The target is beta-hydroxyacyl-ACP dehydratase from Candidatus Buchananbacteria.

Target sequence: MPRRTTLDSINESLAEIVPHGSLRFVEEIRNFDLKKRTLKATLKVTKKHCDGHYPGQPIFPGLLSAEALVQAGSVLLYLLKPARYRRKSPVLVTMNGLQFKEAMRPGDLLWLEVKLTRLRWSSAQFMGRIYIYRERKIGREAVSDADRLTAAIIESWSISFLTKTDPKREN

Starting antibody Fv, numbered sequentially along each chain: VH: EVQLVESGGGLVQPGGSLRLSCAASGLTSDDFAERWVRQAPGKGLEWVSLISSEGDTAYADSVKGRFIISRHNSKNILYLQMNSLRAEDTAVYFCARDDMLEYSDVWGQGTAVTVSA VL: DIQLTQSPSFLSASVGDRVTITCRASQGILIFVAWYQQKPGRAPKLLIYAADNLQSGVPSRFSGSGSGTVFTLTISSLQPEDFATYYCQQHFSIFNTFGQGTKLEIK

In silico complex, binder last:
Amino acid sequence: MPRRTTLDSINESLAEIVPHGSLRFVEEIRNFDLKKRTLKATLKVTKKHCDGHYPGQPIFPGLLSAEALVQAGSVLLYLLKPARYRRKSPVLVTMNGLQFKEAMRPGDLLWLEVKLTRLRWSSAQFMGRIYIYRERKIGREAVSDADRLTAAIIESWSISFLTKTDPKREN
Amino acid sequence: EVQLVESGGGLVQPGGSLRLSCAASGLTSDDFAERWVRQAPGKGLEWVSLISSEGDTAYADSVKGRFIISRHNSKNILYLQMNSLRAEDTAVYFCARDDMLEYSDVWGQGTAVTVSA
Amino acid sequence: DIQLTQSPSFLSASVGDRVTITCRASQGILIFVAWYQQKPGRAPKLLIYAADNLQSGVPSRFSGSGSGTVFTLTISSLQPEDFATYYCQQHFSIFNTFGQGTKLEIK
């Protein structure tokens, strides 16, 4: 587990790492492991995240939760390949096996868990899941990891780095 | 295990050229980058150039336009073509390879280049 | 252009001592520092990557720490084979600059 001062430094730089302005859904990096190529981040769902979806019954749009996972993957990639990531713009190319299993509502704390599964010089592939930890109301006891809910799964997604076109490469 | 062996160093006059070679054996990764790093006598390490397994290159400002990095993928040989050599290019030249994390964990033993009249 | 300044440039210590070498970056580089050991006439050897990750095969008496602009390499109990020059290197930019080196001599 990284030191708290290391996590604080990365979290202070999130706006630079994920330059999405109001569309940045990764709020805090909680853990990462460079050898295992994994990262955990969080997003607290607010009513503003659900604006217009739906009046009187706010639900965080599923596709925005998928974007949050993709953004978490981008942070992991930056930590693994900072020079490459800073010089090039990653572009989402494929997404496979996206499933939404629980509605995500204001007040939910989403845990975004990603793993880099394949890394090439010009591309990368990931997998990820979103979990919700909801407090059980029986006896007002705190909940454990065993009470987490799987809210979304992406079996894989891939990104490509924008590179110069080589005139001699015709395929 | 990956091993790197440099060759092609020697004595050359200012303005001359040399081509360094780095033969690699035991490569198992599909994605890697290879680098040249040099060390002048009694001095520290200086990054010179990089080439990726897909052919992307980068150069230190001190050598840009004079040095050309290239790779023969089927032969697993890394090259450094050094042109317009100057006295300040005198150094031991190491080839080095990163694994996926961009840190150089495999190094050759180096080949010496001396540029003097 | 990212400059790395090591301190001290020269260090003399006894076997068993705790030794600390510092690397300062001219700008924030988060965790993207590696440490290398180099003995005379030899190629550098990677010790630490990503500020605090120990490379496989490196003795556990070596450790790294830091983030942002200040990083340290620590040898917890100096051994005779640790006589060498130590370099930090940044990996925040593609131009992976090195510090000027710290020469460690055993008394």

All structures and binding outcomes here are computed predictions, not measurements.

Step 1 combines VH Ser52→Asp, VH Leu101→Phe and VL Ile31→Thr, whose original side chains touch target Trp121, Leu80 and Thr6, respectively. The variant ranks far worse than the start, which remains the lead. Asp52 forms salt bridges with target Arg84 and Lys88, Phe101 adds target Arg37, and Thr31 keeps Thr6. However, VH Glu102 loses its bridge to Arg84, so the new charge may displace existing interactions. No single swap can be blamed.

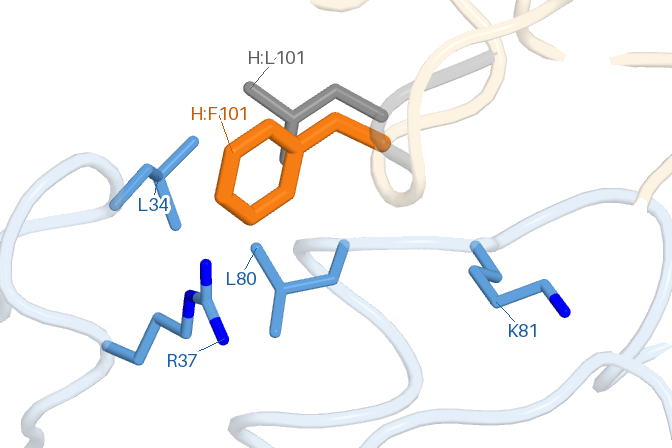
VH Leu101→Phe near target Leu34, Arg37, Leu80 and Lys81, with the old side chain gray, the new one orange and target residues blue. The close-ups each come from a single predicted structure, whose polar contacts are dashed; a bond that most other predictions lack is treated as absent in the text.

Step 2 pairs VH Met100→Leu with VL Leu30→Asn. Met100 contacts target Arg37, Lys81 and Leu119, while Leu30 lies against target Ser9 and Tyr78. The predicted effect is positive, and this becomes the current lead. Leu100 gives up Leu119, and Asn30 hydrogen-bonds to target Ser9 and Ser13. An amide plausibly suits this hydroxyl-rich surface better than leucine, though the swaps are not separated.

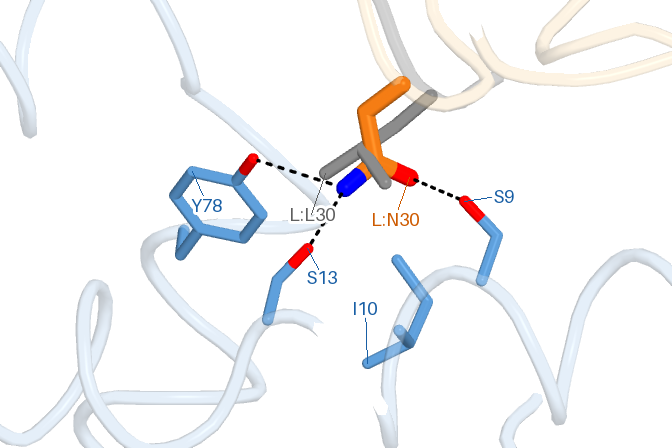
VL Leu30→Asn beside target Ser9, Ile10, Ser13 and Tyr78.

Step 3 tests VH Asp98→Gln, at a CDR-H3 position without lasting target contact. The ranking is essentially unchanged, and the lead stands. Gln98 also stays clear of the target, which may explain why the charge is dispensable.

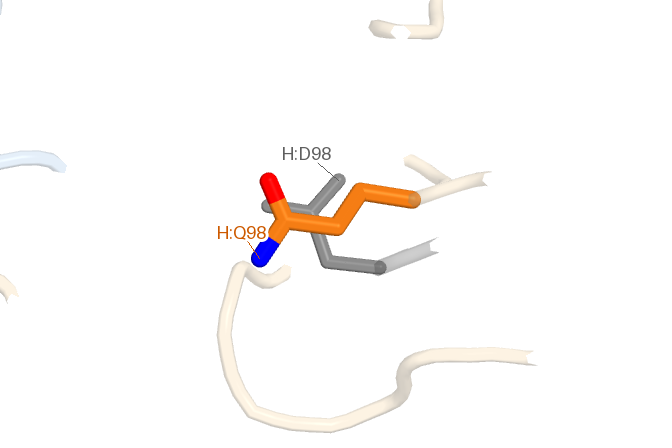
VH Asp98→Gln, with no target residue close enough to draw.

In step 4, VL Asn30→Ile replaces the hydrogen-bonding partner of target Ser9 and Ser13. This is predicted to weaken binding, so Asn30 stays. Ile30 rests against target Ile10 and Ser13, but its side chain cannot hydrogen-bond, and the nonpolar contact apparently does not compensate.

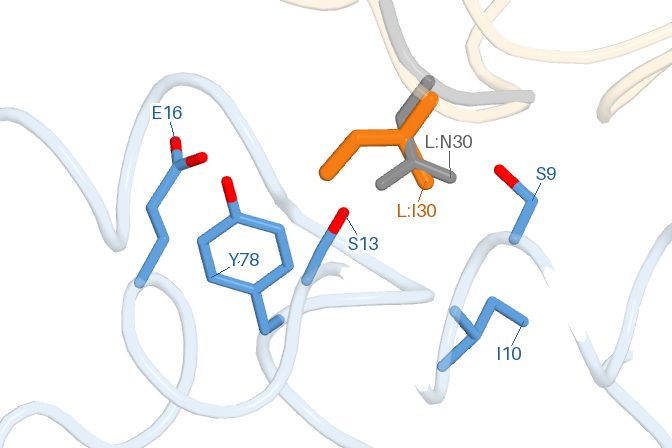
VL Asn30→Ile among target Ser9, Ile10, Ser13, Glu16 and Tyr78.

Step 5 makes VH Leu101→Glu and VL His91→Tyr. In the current lead, Leu101 touches target Leu34 and Lys35, and His91 grazes target Pro82 and Ala83. The pair ranks about level and is not kept. Glu101 instead meets target Trp121 and forms a salt bridge with target Arg84, while Tyr91 settles against Pro82. Gains and losses may cancel.

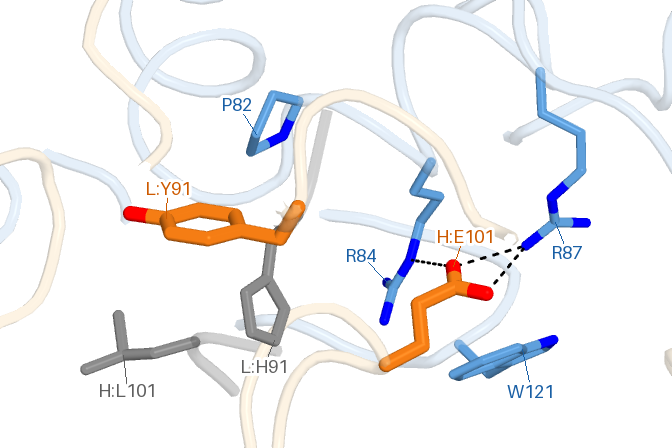
VH Leu101→Glu and VL His91→Tyr near target Pro82, Arg84, Arg87 and Trp121, with the old binder overlaid on the new pose.

Step 6 brings together VH Ser52→Ala, VH Asp98→Gln and VL Ser93→Thr. Ser52 touches target Trp121, Asp98 has no partner, and Ser93 skims target Ala83 and Arg86. The combination is predicted to strengthen binding, and all three swaps are carried forward. Ala52 leaves Trp121, Gln98 remains unengaged and Thr93 stays peripheral, while VH Leu101 trades target Leu34 and Lys35 for Leu80. These contacts do not explain the gain.

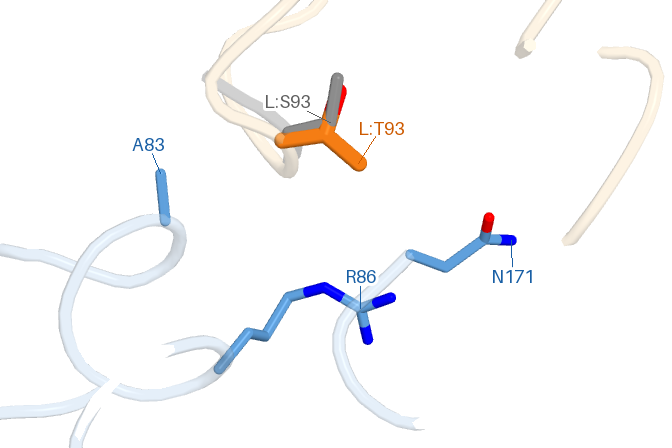
VL Ser93→Thr near target Ala83, Arg86 and Asn171.

Step 7 tries VL Asp52→His, where the CDR-L2 aspartate lies against target Arg3 and hydrogen-bonds to target Thr6. The predicted effect is negative, and Asp52 is retained. Histidine touches both residues but loses that bond, and VL Asn30 loses one to target Tyr78. A carboxylate probably fits better between an arginine and a hydroxyl.

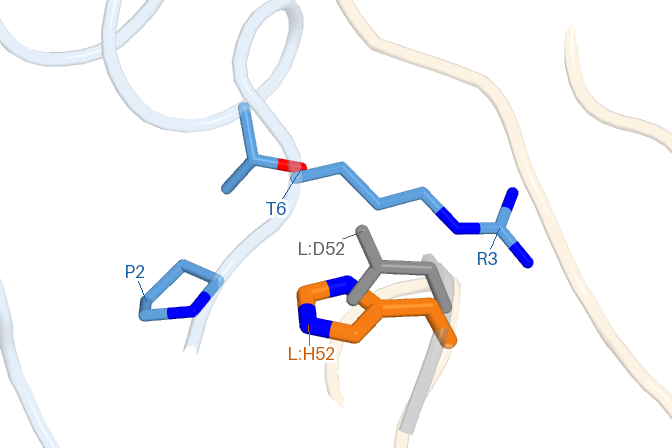
VL Asp52→His beside target Pro2, Arg3 and Thr6.

Step 8 couples VH Asp30→Asn with VL Phe32→Tyr. Asp30 forms a salt bridge with target Arg120, and Phe32 nestles against target Tyr78, Leu79 and Pro82. The variant ranks far worse and is dropped. It has no reliable modelled pose, so its contacts are unknown. Removing the charge or pushing a hydroxyl into a nonpolar patch could each be responsible.

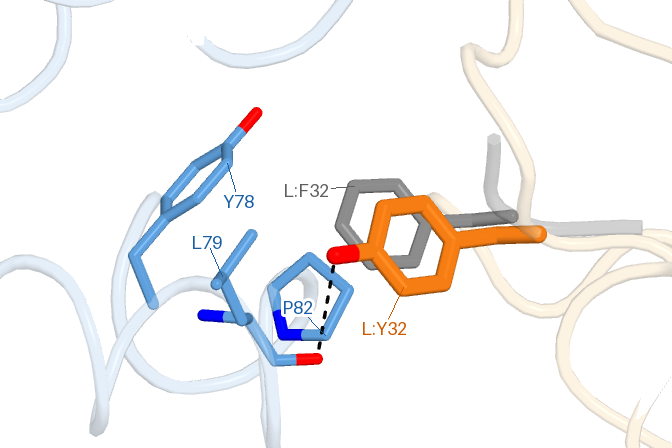
VL Phe32→Tyr with target Tyr78, Leu79 and Pro82.

Step 9 introduces VL Phe32→Trp, Ser56→Gln and His91→Trp. Phe32 occupies the same patch, Ser56 brushes target Lys35, and His91 is at the edge of target Pro82 and Ala83. Binding is predicted to weaken greatly, and the lead stands. Trp32 keeps the patch and hydrogen-bonds to target Tyr78, Gln56 finds no partner, and Trp91 stays marginal. VL Asn30 loses its bond to Tyr78 and VL Ile31 leaves target Ile10, suggesting that the larger rings disturb CDR-L1.

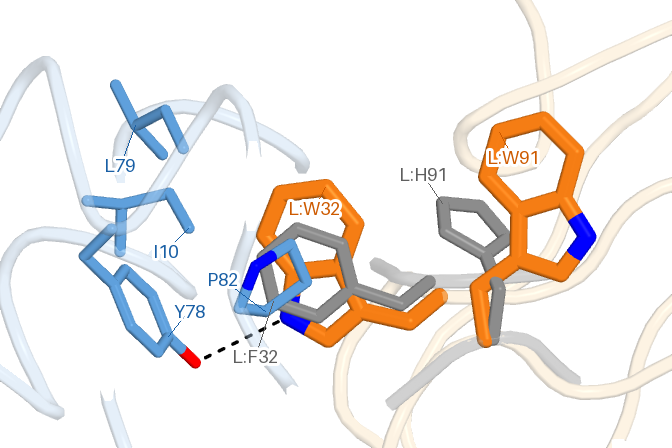
VL Phe32→Trp and His91→Trp near target Ile10, Tyr78, Leu79 and Pro82.

Step 10 again uses VL Phe32→Trp and His91→Trp, now with VL Tyr49→Phe at a framework position touching target Lys35. The predicted effect is strongly negative, and nothing is kept. Phe49 preserves its contact and Trp91 remains marginal, but Trp32 and VL Asn30 both lose their hold on target Tyr78. The shared tryptophans are the likely cause, though neither is tested alone.

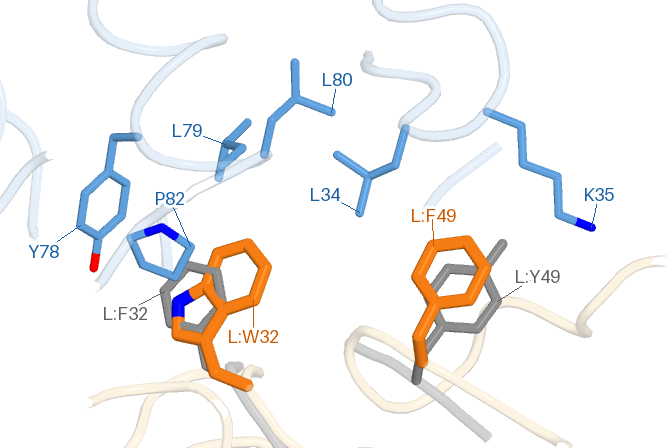
VL Phe32→Trp and Tyr49→Phe with target Leu34, Lys35, Tyr78, Leu79, Leu80 and Pro82.

Step 11 comprises VH Asp31→Glu, VL Tyr49→Ser and VL Ile94→Leu. Asp31 forms salt bridges with target Lys81 and Arg84 and touches Leu119, Tyr49 meets target Lys35, and Ile94 meets target Arg87. The ranking hardly moves, leaving the lead in place. Glu31 keeps only Leu119, Ser49 disengages, and Leu94 adds target Ala83, while VL Asp52 gains a hydrogen bond to the target Arg3 backbone. Either the lost contacts matter little or the gains offset them.

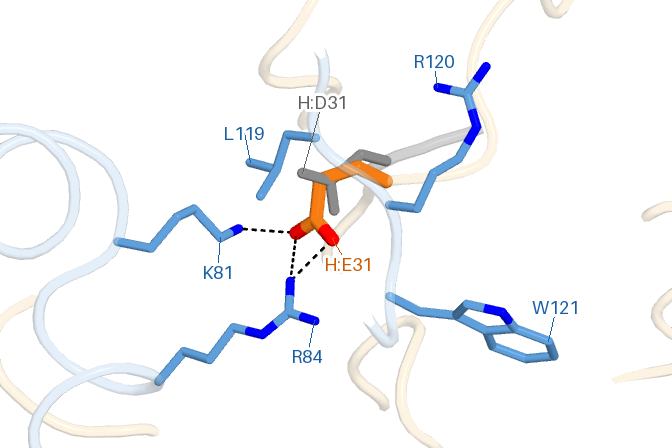
VH Asp31→Glu near target Lys81, Arg84, Leu119, Arg120 and Trp121.

Step 12 joins VH Leu100→Ile to VL Asn30→Ala. Leu100 lightly contacts target Leu80 and Lys81, while Asn30 hydrogen-bonds to target Ser9, Ser13 and Tyr78. The pair ranks worse and is set aside. Ile100 reaches Lys81 and target Leu119, but Ala30 only grazes Tyr78. The lost hydrogen bonds are the likelier cause, consistent with step 4.

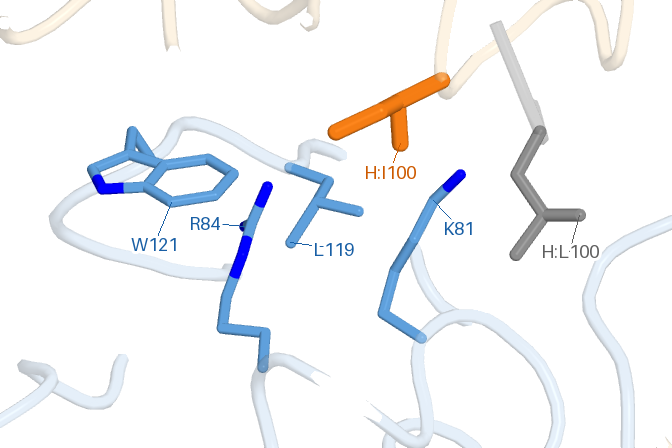
VH Leu100→Ile near target Lys81, Arg84, Leu119 and Trp121, with the old binder overlaid on the new pose.

Step 13 applies VH Asp31→Lys, VH Leu101→Ile and VL Phe32→Val. Asp31 pairs with target Lys81 and Arg84, Leu101 touches target Arg37, Leu80 and Leu119, and Phe32 covers target Tyr78, Leu79 and Pro82. Together they are predicted to weaken binding sharply and are discarded. No dependable pose emerges. Lysine may be repelled by its positive neighbors, and valine may be too small to replace the ring.

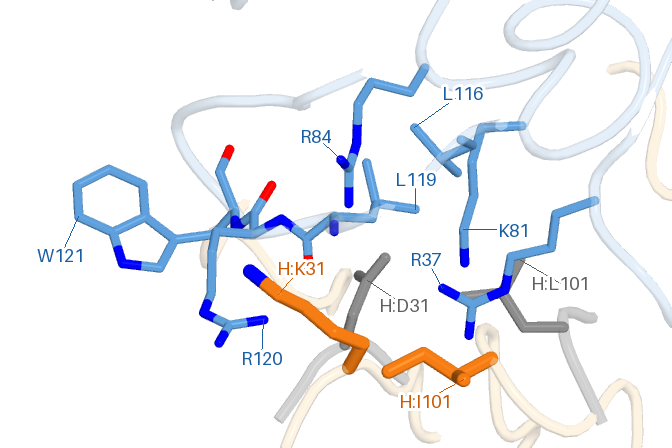
VH Leu101→Ile and Asp31→Lys overlaid on the earlier pose, near target Arg37, Lys81, Arg84, Leu119, Arg120 and Trp121.

In step 14, VH Tyr103→Ala removes a side chain that hydrogen-bonds to the backbone of target Leu34. The predicted effect is neutral, and the lead keeps Tyr103. Alanine does not engage the target, so that bond appears to contribute little.

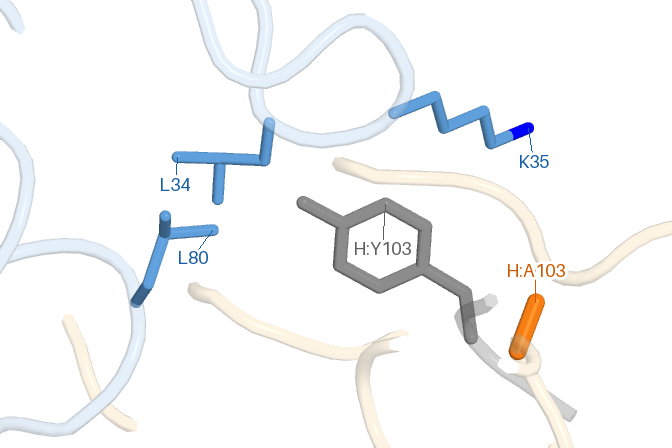
VH Tyr103→Ala near target Leu34, Lys35 and Leu80.

Step 15 tests VL His91→Tyr alone, where histidine only brushes target Pro82 and Ala83. It ranks better and becomes the current lead. Tyr91 lies against Pro82, and VL Asp52 gains a hydrogen bond to the target Arg3 backbone. Tyrosine probably meets the proline ring better than the shorter histidine or the bulkier tryptophan. In step 5, Glu101 or the earlier background may have masked this benefit.

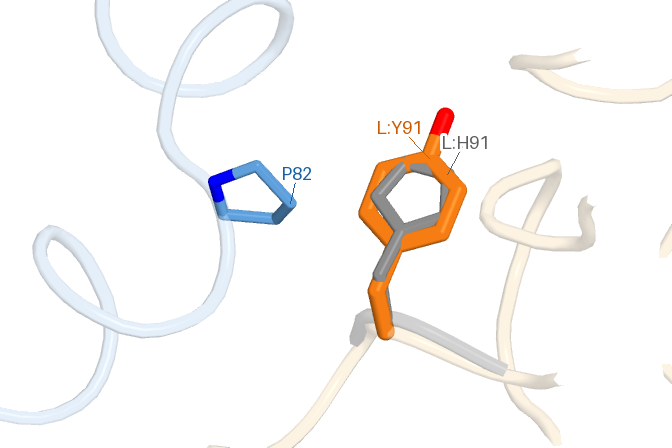
VL His91→Tyr beside target Pro82.

This design is the best overall and ranks far better than the start, with a confidently predicted interface. It carries VH Ala52, Gln98 and Leu100, and VL Asn30, Tyr91 and Thr93.

Final sequence: VH: EVQLVESGGGLVQPGGSLRLSCAASGLTSDDFAERWVRQAPGKGLEWVSLIASEGDTAYADSVKGRFIISRHNSKNILYLQMNSLRAEDTAVYFCARQDLLEYSDVWGQGTAVTVSA VL: DIQLTQSPSFLSASVGDRVTITCRASQGINIFVAWYQQKPGRAPKLLIYAADNLQSGVPSRFSGSGSGTVFTLTISSLQPEDFATYYCQQYFTIFNTFGQGTKLEIK

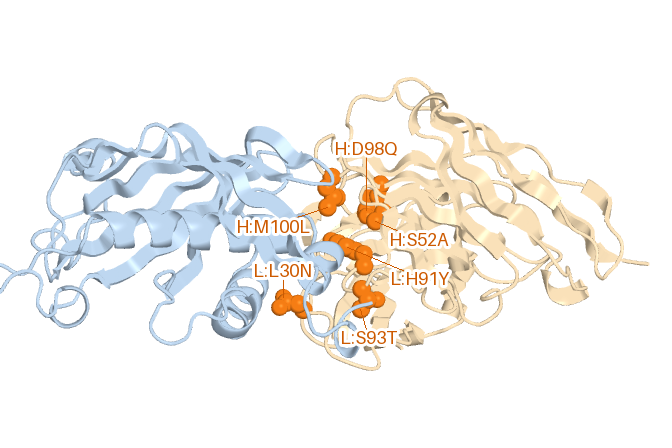
The final complex, with the target pale blue, the binder pale orange and side chains differing from the start as orange spheres.

The predictions favor a binder that matches polar, nonpolar and basic patches on this target. The clearest preferences are in VL: an amide at position 30 for target Ser9, Ser13 and Tyr78, aspartate at 52 for target Arg3 and Thr6, and tyrosine at 91 for target Pro82. VL Phe32 appears suited to target Tyr78, Leu79 and Pro82, since every variant replacing it ranks far worse, although all carry other swaps.

In VH, the favored design sets acidic Asp30, Asp31, Glu54 and Asp56 against target Lys81, Arg84, Arg87, Lys88 and Arg120, and Leu100 and Leu101 against target Arg37, Leu80 and Leu119. Extra acids at VH 52 or 101 bring no predicted gain in the combinations tried, while VH 103 and VL 49 appear tolerant. The predictions argue against nonpolar residues at VL 30 and histidine at VL 52 and, less directly, against tryptophan at VL 32 and 91, losing the charge at VH 30 or reversing it at VH 31.